The target is a methyltransferase from Rhodococcus, or possibly one domain of it.

Target sequence: MTERSHIEDVEFLLDVLDARPGTSVLAIDAGPASAVVAENVGPHGRVRVAPSVTRAHEFAQREKFDRIYALDIPDLREDTAAAAALAPLLTDDGQLWVIDGAGPGEDTGTVSMTVSTVLARAGFAIVDILERGSRVAVWAAVGQRHHG

Starting binder sequence: MKDLKVKSLKVYDEDGKLVIEAKNLEVKDGKALVKVKSIDGKDDTTIELRSNRYHGIVLVKDKNGKIIAQLAFDLKKGKPYVKDFKKMELEVE

Computed backbone of the complex, before any changes:
Amino acid sequence: MTERSHIEDVEFLLDVLDARPGTSVLAIDAGPASAVVAENVGPHGRVRVAPSVTRAHEFAQREKFDRIYALDIPDLREDTAAAAALAPLLTDDGQLWVIDGAGPGEDTGTVSMTVSTVLARAGFAIVDILERGSRVAVWAAVGQRHHG
Amino acid sequence: MKDLKVKSLKVYDEDGKLVIEAKNLEVKDGKALVKVKSIDGKDDTTIELRSNRYHGIVLVKDKNGKIIAQLAFDLKKGKPYVKDFKKMELEVE
Repeated sequence: MTERSHIEDVEFLLDVLDARPGTSVLAIDAGPASAVVAENVGPHGRVRVAPSVTRAHEFAQREKFDRIYALDIPDLREDTAAAAALAPLLTDDGQLWVIDGAGPGEDTGTVSMTVSTVLARAGFAIVDILERGSRVAVWAAVGQRHHG
Repeated sequence: MKDLKVKSLKVYDEDGKLVIEAKNLEVKDGKALVKVKSIDGKDDTTIELRSNRYHGIVLVKDKNGKIIAQLAFDLKKGKPYVKDFKKMELEVE
């Protein structure tokens, strides 16, 4: 049961992230899913793994990424400054994906709304919110709200 | 699930001038994309509406696909929880 649940979580991540060959990815992920992402982007892509959002700049090594994903990172439910620090790490068309889940007694709508609020306060545009079972994924982009 | 129904959407530039207006927009089953010209007729824009059982999302994009305005709101309460701006006014049914 746990192994099937982990497989389903990785499948959801891969589906939403859609990191094609050659894509550069910063994985904010303490678990093993980044290895599968690395297979998908291939030898011409790049995956850097950061264990936490606060260490993202350290592990990014001054590079920018087409995709940043954060999997089960509690800071992104409440810490606007931590979220805002991710924006410079994205390429101009880069996508931020925050993947989280509703635990016992939680509502996926509340989780996704909480994450979306933090990201919007951090200056991101909220592009979409996806759900699968107890999982939510919030897609955010660097907005150009002051450019016409 | 509640479908997103937008009675009117107005977007203003930094000087307070109305630049985009759209009326009677509806999304069923998650997503709609509507092409709209600016008020002066010179610029093509896209209004993208997305919804799920909890969220309504309205994105206004310029001709190059850049997001120039957004709202996200709680469909159950009918209230915005994200309003990214310069000035955007939304009337929801």

Every structure and binding outcome below comes from a computed prediction of the interface, and none has been measured.

## Candidate 1

Problem: With the starting binder as the template, what is the effect of Gln70Leu/Tyr81Ile, in its sixth and seventh strands?

Solution: The predicted effect is strongly negative, and the template stays. Binder Gln70 hydrogen-bonds to the backbone of target Phe124 and Ile126 and rests on Ala125, while binder Tyr81 lies against the target helix at Met113 and Ser116. Leucine cannot supply those hydrogen bonds, and isoleucine has less reach than tyrosine. Either change could be responsible, and the candidate has no reliable bound pose to inspect.

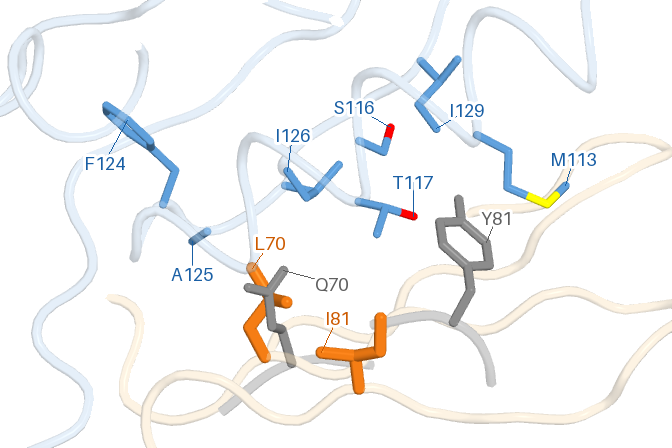
Gln70Leu/Tyr81Ile is overlaid on the template's pose, with old side chains gray, new ones orange and target residues, including Met113, Ser116, Phe124 and Ile126, blue. Only one of the repeated predictions is pictured each time, with dashes for its possible hydrogen bonds; the text goes by what most predictions agree on, which may be fewer bonds.

## Candidate 2

Problem: How does the binder respond to the loop swap Lys86Asn?

Solution: The swap is predicted to be neutral and is not kept. Neither lysine nor asparagine touches the target consistently, which may be why removing the charge matters little in this template.

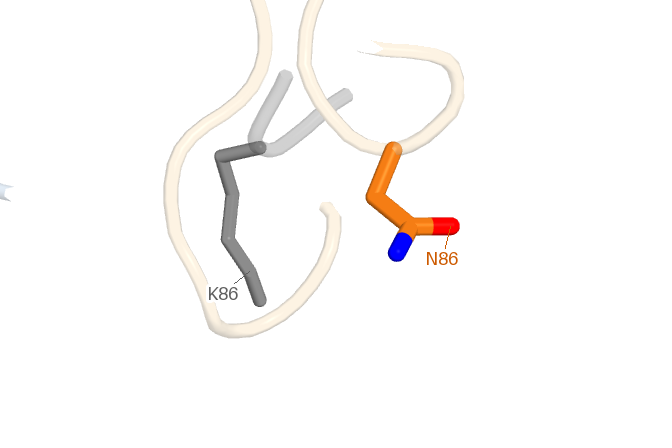
Lys86Asn is shown with no target residue near enough to draw.

## Candidate 3

Problem: What follows from Arg50Asp, in the binder's fourth strand?

Solution: A large predicted loss follows, so arginine stays. Binder Arg50 lies against target Asp128 and forms a salt bridge with it. The candidate cannot be placed with confidence, but aspartate would presumably turn that attraction into repulsion between two acids.

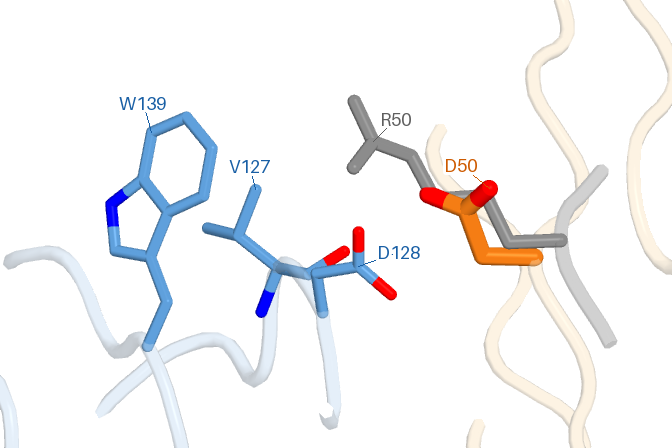
Arg50Asp is overlaid on the template's pose beside target Val127, Asp128 and Trp139.

## Candidate 4

Problem: What does Arg53Pro, in a binder loop, do to predicted binding?

Solution: The candidate is predicted to bind more weakly and is set aside. Binder Arg53 forms a salt bridge with target Glu131. Proline has no charge to offer and also constrains the backbone. Both are plausible causes, though the new pose is too uncertain to tell them apart.

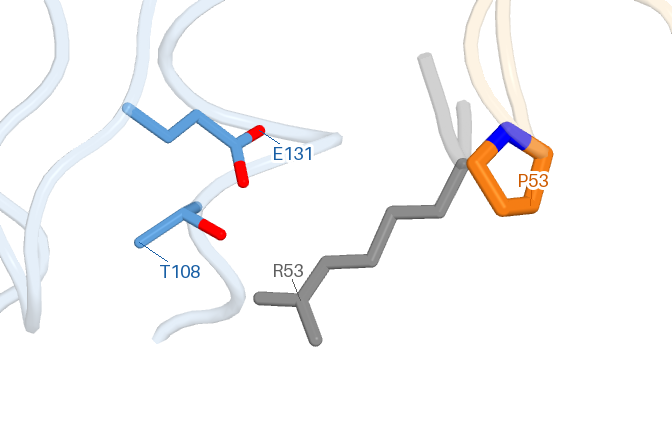
Arg53Pro is overlaid on the template's pose near target Thr108 and Glu131.

## Candidate 5

Problem: How does the pair of strand swaps Arg50Met/Gln70Leu fare?

Solution: It is predicted to be strongly deleterious, and neither swap is kept. Methionine preserves much of the length of binder Arg50 but cannot form its salt bridge with target Asp128. Leucine lacks the amide with which binder Gln70 holds the target backbone. No dependable pose emerges, suggesting that hydrophobic bulk cannot replace at least one of these polar groups.

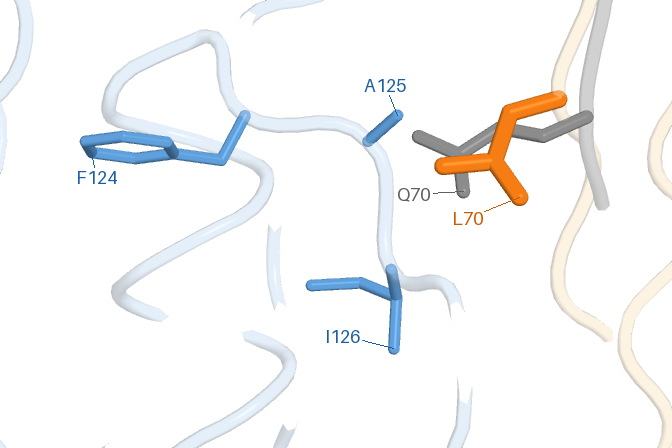
The Gln70Leu swap is overlaid on the template's pose beside target Phe124, Ala125 and Ile126.

## Candidate 6

Problem: What happens with Tyr54Gly/His55Arg, where a binder loop enters the fifth strand?

Solution: The predicted loss is large, and the template stands. Binder Tyr54 leans on target Gly109 and Glu131. Binder His55 hydrogen-bonds to target Ser112 and nestles among Ser112, Met113 and Ile129. Glycine removes a ring and may loosen the loop, while arginine brings extra length and charge to a partly hydrophobic site. The candidate's placement is uncertain, and this pair alone cannot assign the blame.

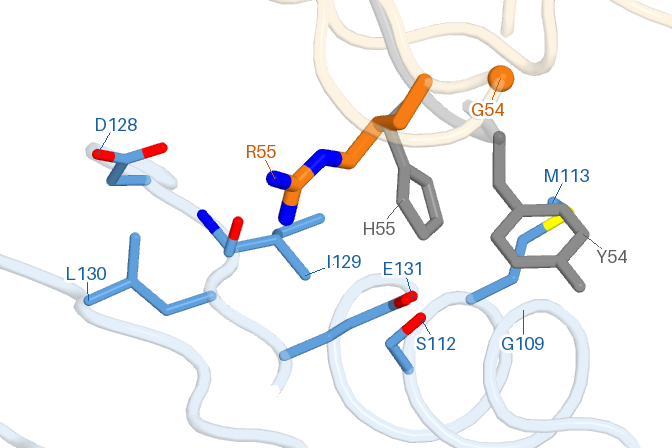
Tyr54Gly/His55Arg is overlaid on the template's pose near target Gly109, Ser112, Met113, Ile129 and Glu131.

## Candidate 7

Problem: What is the effect of reversing a binder loop charge with Lys66Glu?

Solution: The candidate is predicted to bind much more weakly, so lysine stays. Binder Lys66 rests against target Gln144, whereas the glutamate version has no trustworthy pose. An added negative charge may suit this acidic target poorly, but the contact itself does not explain so large an effect.

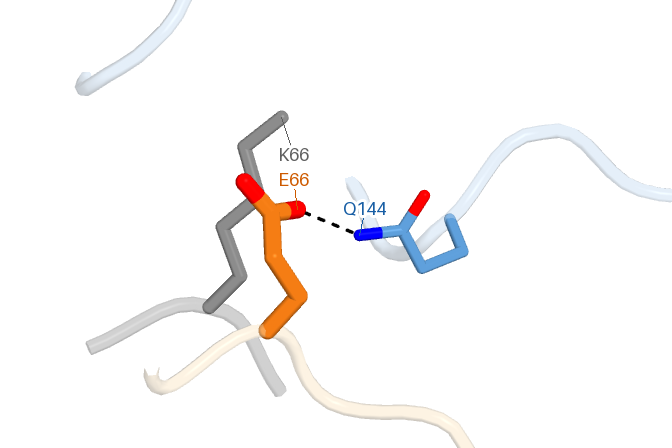
Lys66Glu is shown beside target Gln144.

## Candidate 8

Problem: How does Tyr54Pro/Gln70Ser, combining a loop swap and a strand swap, compare with the template?

Solution: The pair is predicted to be neutral and is not carried forward. Binder Pro54 only grazes target Glu131, while binder Ser70 keeps the contact with target Ala125 and the hydrogen bond to the Ile126 backbone.

The pose also shifts. Binder Asn52 gains a hydrogen bond to target Asp128. Binder His55 trades its packing against target Ser112 and Met113 for packing and a hydrogen bond with Glu131, which loses its salt bridge to binder Arg53. These gains and losses may roughly cancel.

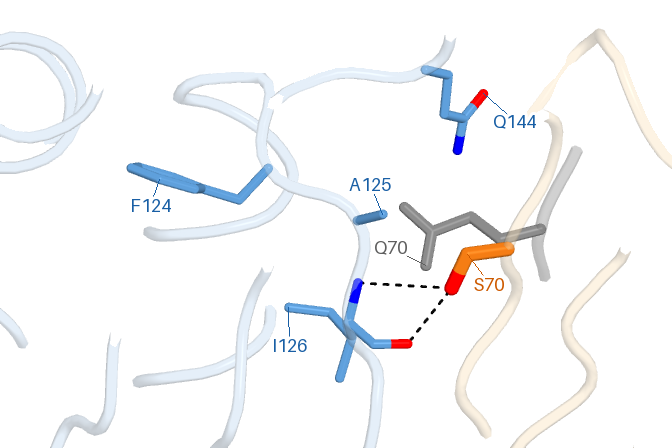
The Gln70Ser swap is shown with target Phe124, Ala125, Ile126 and Gln144.

## Candidate 9

Problem: What does His55Arg do on its own?

Solution: Its predicted effect is strongly negative, and histidine is retained. The compact ring of binder His55 fits among target Ser112, Met113 and Ile129, but with arginine no convincing pose is found. The longer, charged chain probably fits that site badly. This swap could account for the predicted loss in candidate 6, although that does not show Tyr54Gly to be harmless.

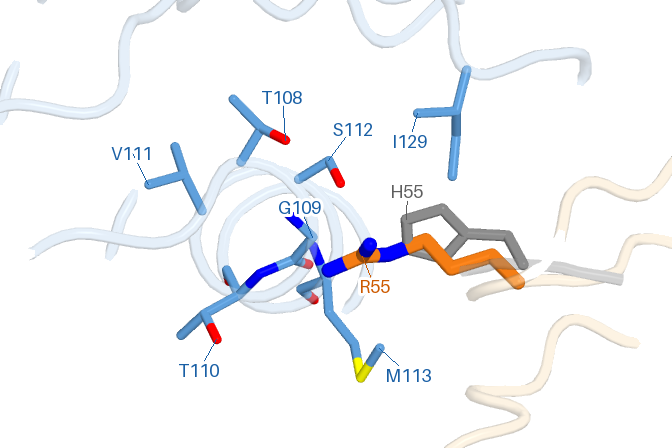
His55Arg is overlaid on the template's pose among target residues including Ser112, Met113 and Ile129.

## Candidate 10

Problem: What comes of shortening a side chain in the binder's sixth strand with Gln70Asn?

Solution: The result is a predicted gain, and this candidate becomes the template. Binder Asn70 gives up the hydrogen bond to target Phe124 but keeps the one to the Ile126 backbone, and now packs against Ile126 as well as Ala125. Binder Ile57 also gains contact with target Val127. The shorter amide may let the surfaces sit closer while still satisfying the target backbone.

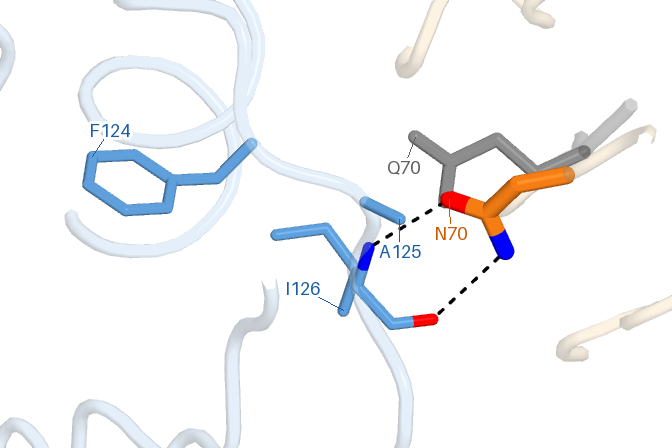
Gln70Asn is shown with target Phe124, Ala125 and Ile126.

## Candidate 11

Problem: What is the effect of Lys86Asn now that the template carries Asn70?

Solution: Here it is predicted to be strongly deleterious and is dropped. Binder Lys86 has no persistent target contact, yet replacing it leaves the pose unresolved. The contacts do not explain the difference from candidate 2.

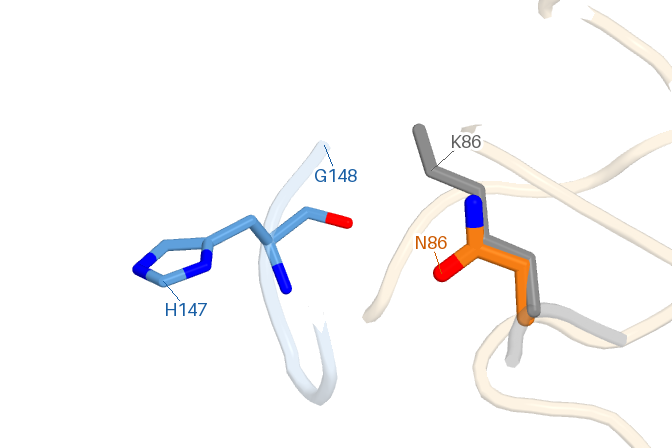
Lys86Asn is overlaid on the template's pose near target His147 and Gly148.

## Candidate 12

Problem: How does the same template respond to Asp84Ser, in its seventh strand?

Solution: It suffers a large predicted loss, and the swap is not kept. Binder Asp84 forms a salt bridge with target Arg145 in the starting design but has no stable partner in this template. The serine version cannot be placed reliably, and no lost contact at this position accounts for the result.

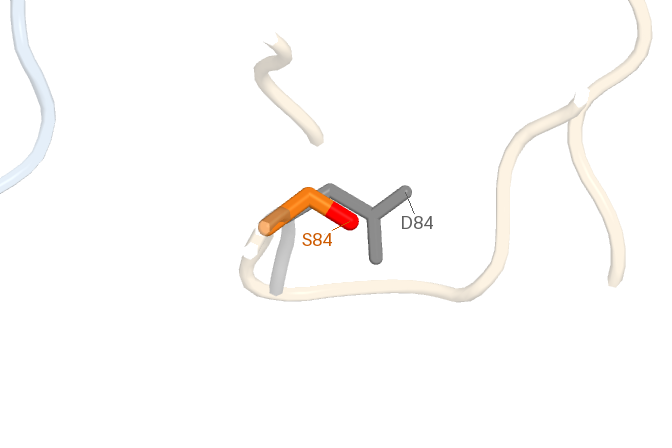
Asp84Ser is overlaid on the template's pose, with no target residue near enough to draw.

## Candidate 13

Problem: What happens with Ala72Leu/Lys86Asn, which pairs a sixth-strand swap with the loop swap?

Solution: The predicted effect is positive, and both swaps join Asn70 in the template. Binder Ala72 makes no lasting contact, whereas Leu72 reaches target Ile126. Binder Asn86 has no regular partner, and contacts are lost between binder Ile57 and target Val127 and between binder Tyr81 and target Ser116.

Only Leu72 separates this design from candidate 11, so it makes the difference when Asn86 is present, probably through added hydrophobic packing. Whether Asn86 helps alongside it is untested.

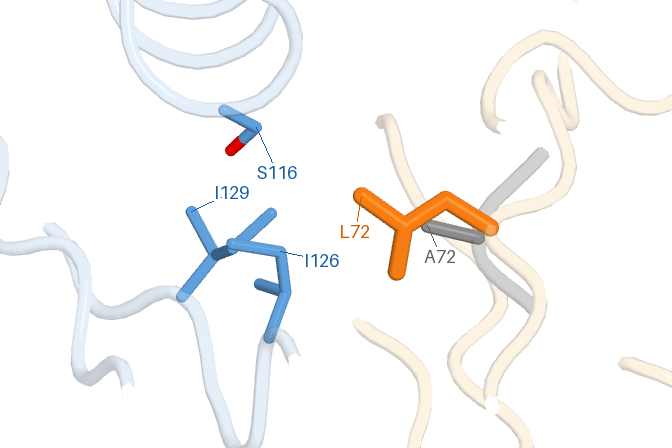
The Ala72Leu swap is shown with target Ser116, Ile126 and Ile129.

## Candidate 14

Problem: What does Asp84Ser do in a template carrying Asn70, Leu72 and Asn86?

Solution: The candidate is predicted to bind much more tightly and becomes the template. Where binder Asp84 has no consistent contact, Ser84 brushes target Ala120, and binder Arg50 gains packing against target Val127. A small, uncharged residue may sit more easily by the target helix in this setting. These modest changes do not fully explain the gain, however, and the opposite result in candidate 12 shows that it depends on the other swaps.

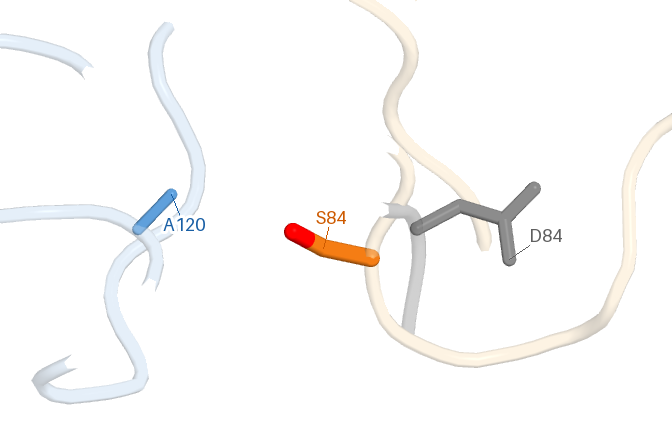
Asp84Ser is shown beside target Ala120.

## Candidate 15

Problem: What is the effect of replacing two binder tyrosines with Tyr54His/Tyr81Ile?

Solution: The pair brings a large predicted loss, leaving the template unchanged. In this template, binder Tyr54 hydrogen-bonds to target Asp107 and lies against Asp107 and Gly109; histidine keeps only the Gly109 contact. Binder Ile81 retains the tyrosine's contact with target Met113 and adds Thr117.

Elsewhere, hydrogen bonds vanish between binder Asn52 and the target Ile129 backbone and between binder His55 and target Ser112. Binder Asp13 takes over from Glu14 against target His146 and also engages target Gly148. The lost hydrogen bonds may outweigh the new contacts, but neither swap is tested alone.

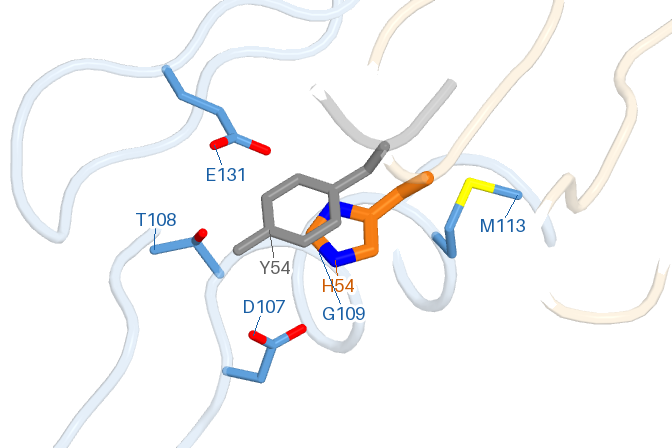
The Tyr54His swap is shown with target residues including Asp107, Gly109 and Glu131.

## What the predictions favor

The best design overall is candidate 14, which carries Gln70Asn/Ala72Leu/Asp84Ser/Lys86Asn. It has a confidently modelled interface and is predicted to bind much more tightly than the starting binder.

Final binder sequence: MKDLKVKSLKVYDEDGKLVIEAKNLEVKDGKALVKVKSIDGKDDTTIELRSNRYHGIVLVKDKNGKIIANLLFDLKKGKPYVKSFNKMELEVE

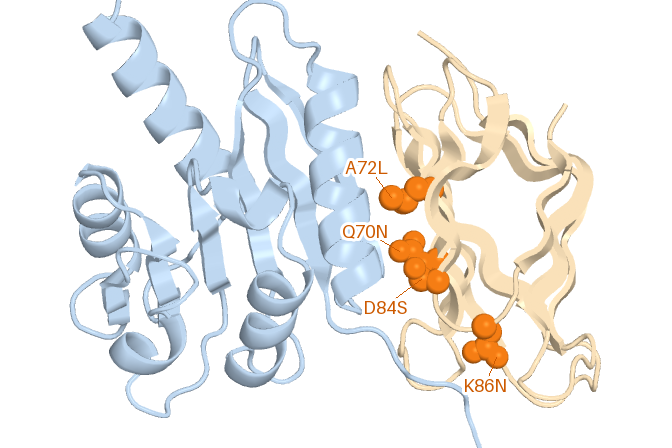
The final complex is shown with the target pale blue, the binder pale orange and the side chains that differ from the start as orange spheres.

Along the target strand from Ala125 to Glu131, the predictions favor a mix of charge pairing, backbone hydrogen bonds and hydrophobic packing. Arginines at binder positions 50 and 53 pair with target Asp128 and Glu131, while binder Asn52 and Asn70 hydrogen-bond to the backbone of target Ile129 and Ile126, respectively. Aliphatic side chains at binder positions 57, 59, 67 and 72 cover the same strand, with leucine preferred to alanine at 72.

On and beside the target helix, the favored design places a compact histidine at binder position 55, against target Ser112 and Met113. Binder Tyr54 meets target Asp107, binder Asp74 and Tyr81 meet target Met113, and binder Val82 meets target Ala120. Nearby, binder Phe85 covers target Gly123 through Ala125, and binder Asn86 hydrogen-bonds to target His146.

The predictions disfavor acidic replacements at binder positions 50 and 66, proline at 53 and arginine at 55. Leucine at 70 and isoleucine at 81 are suspect, though only from paired swaps. Binder Ser84 and Asn86 are favored only as part of the final combination, since each brings a large predicted loss when added alone to the Asn70 template.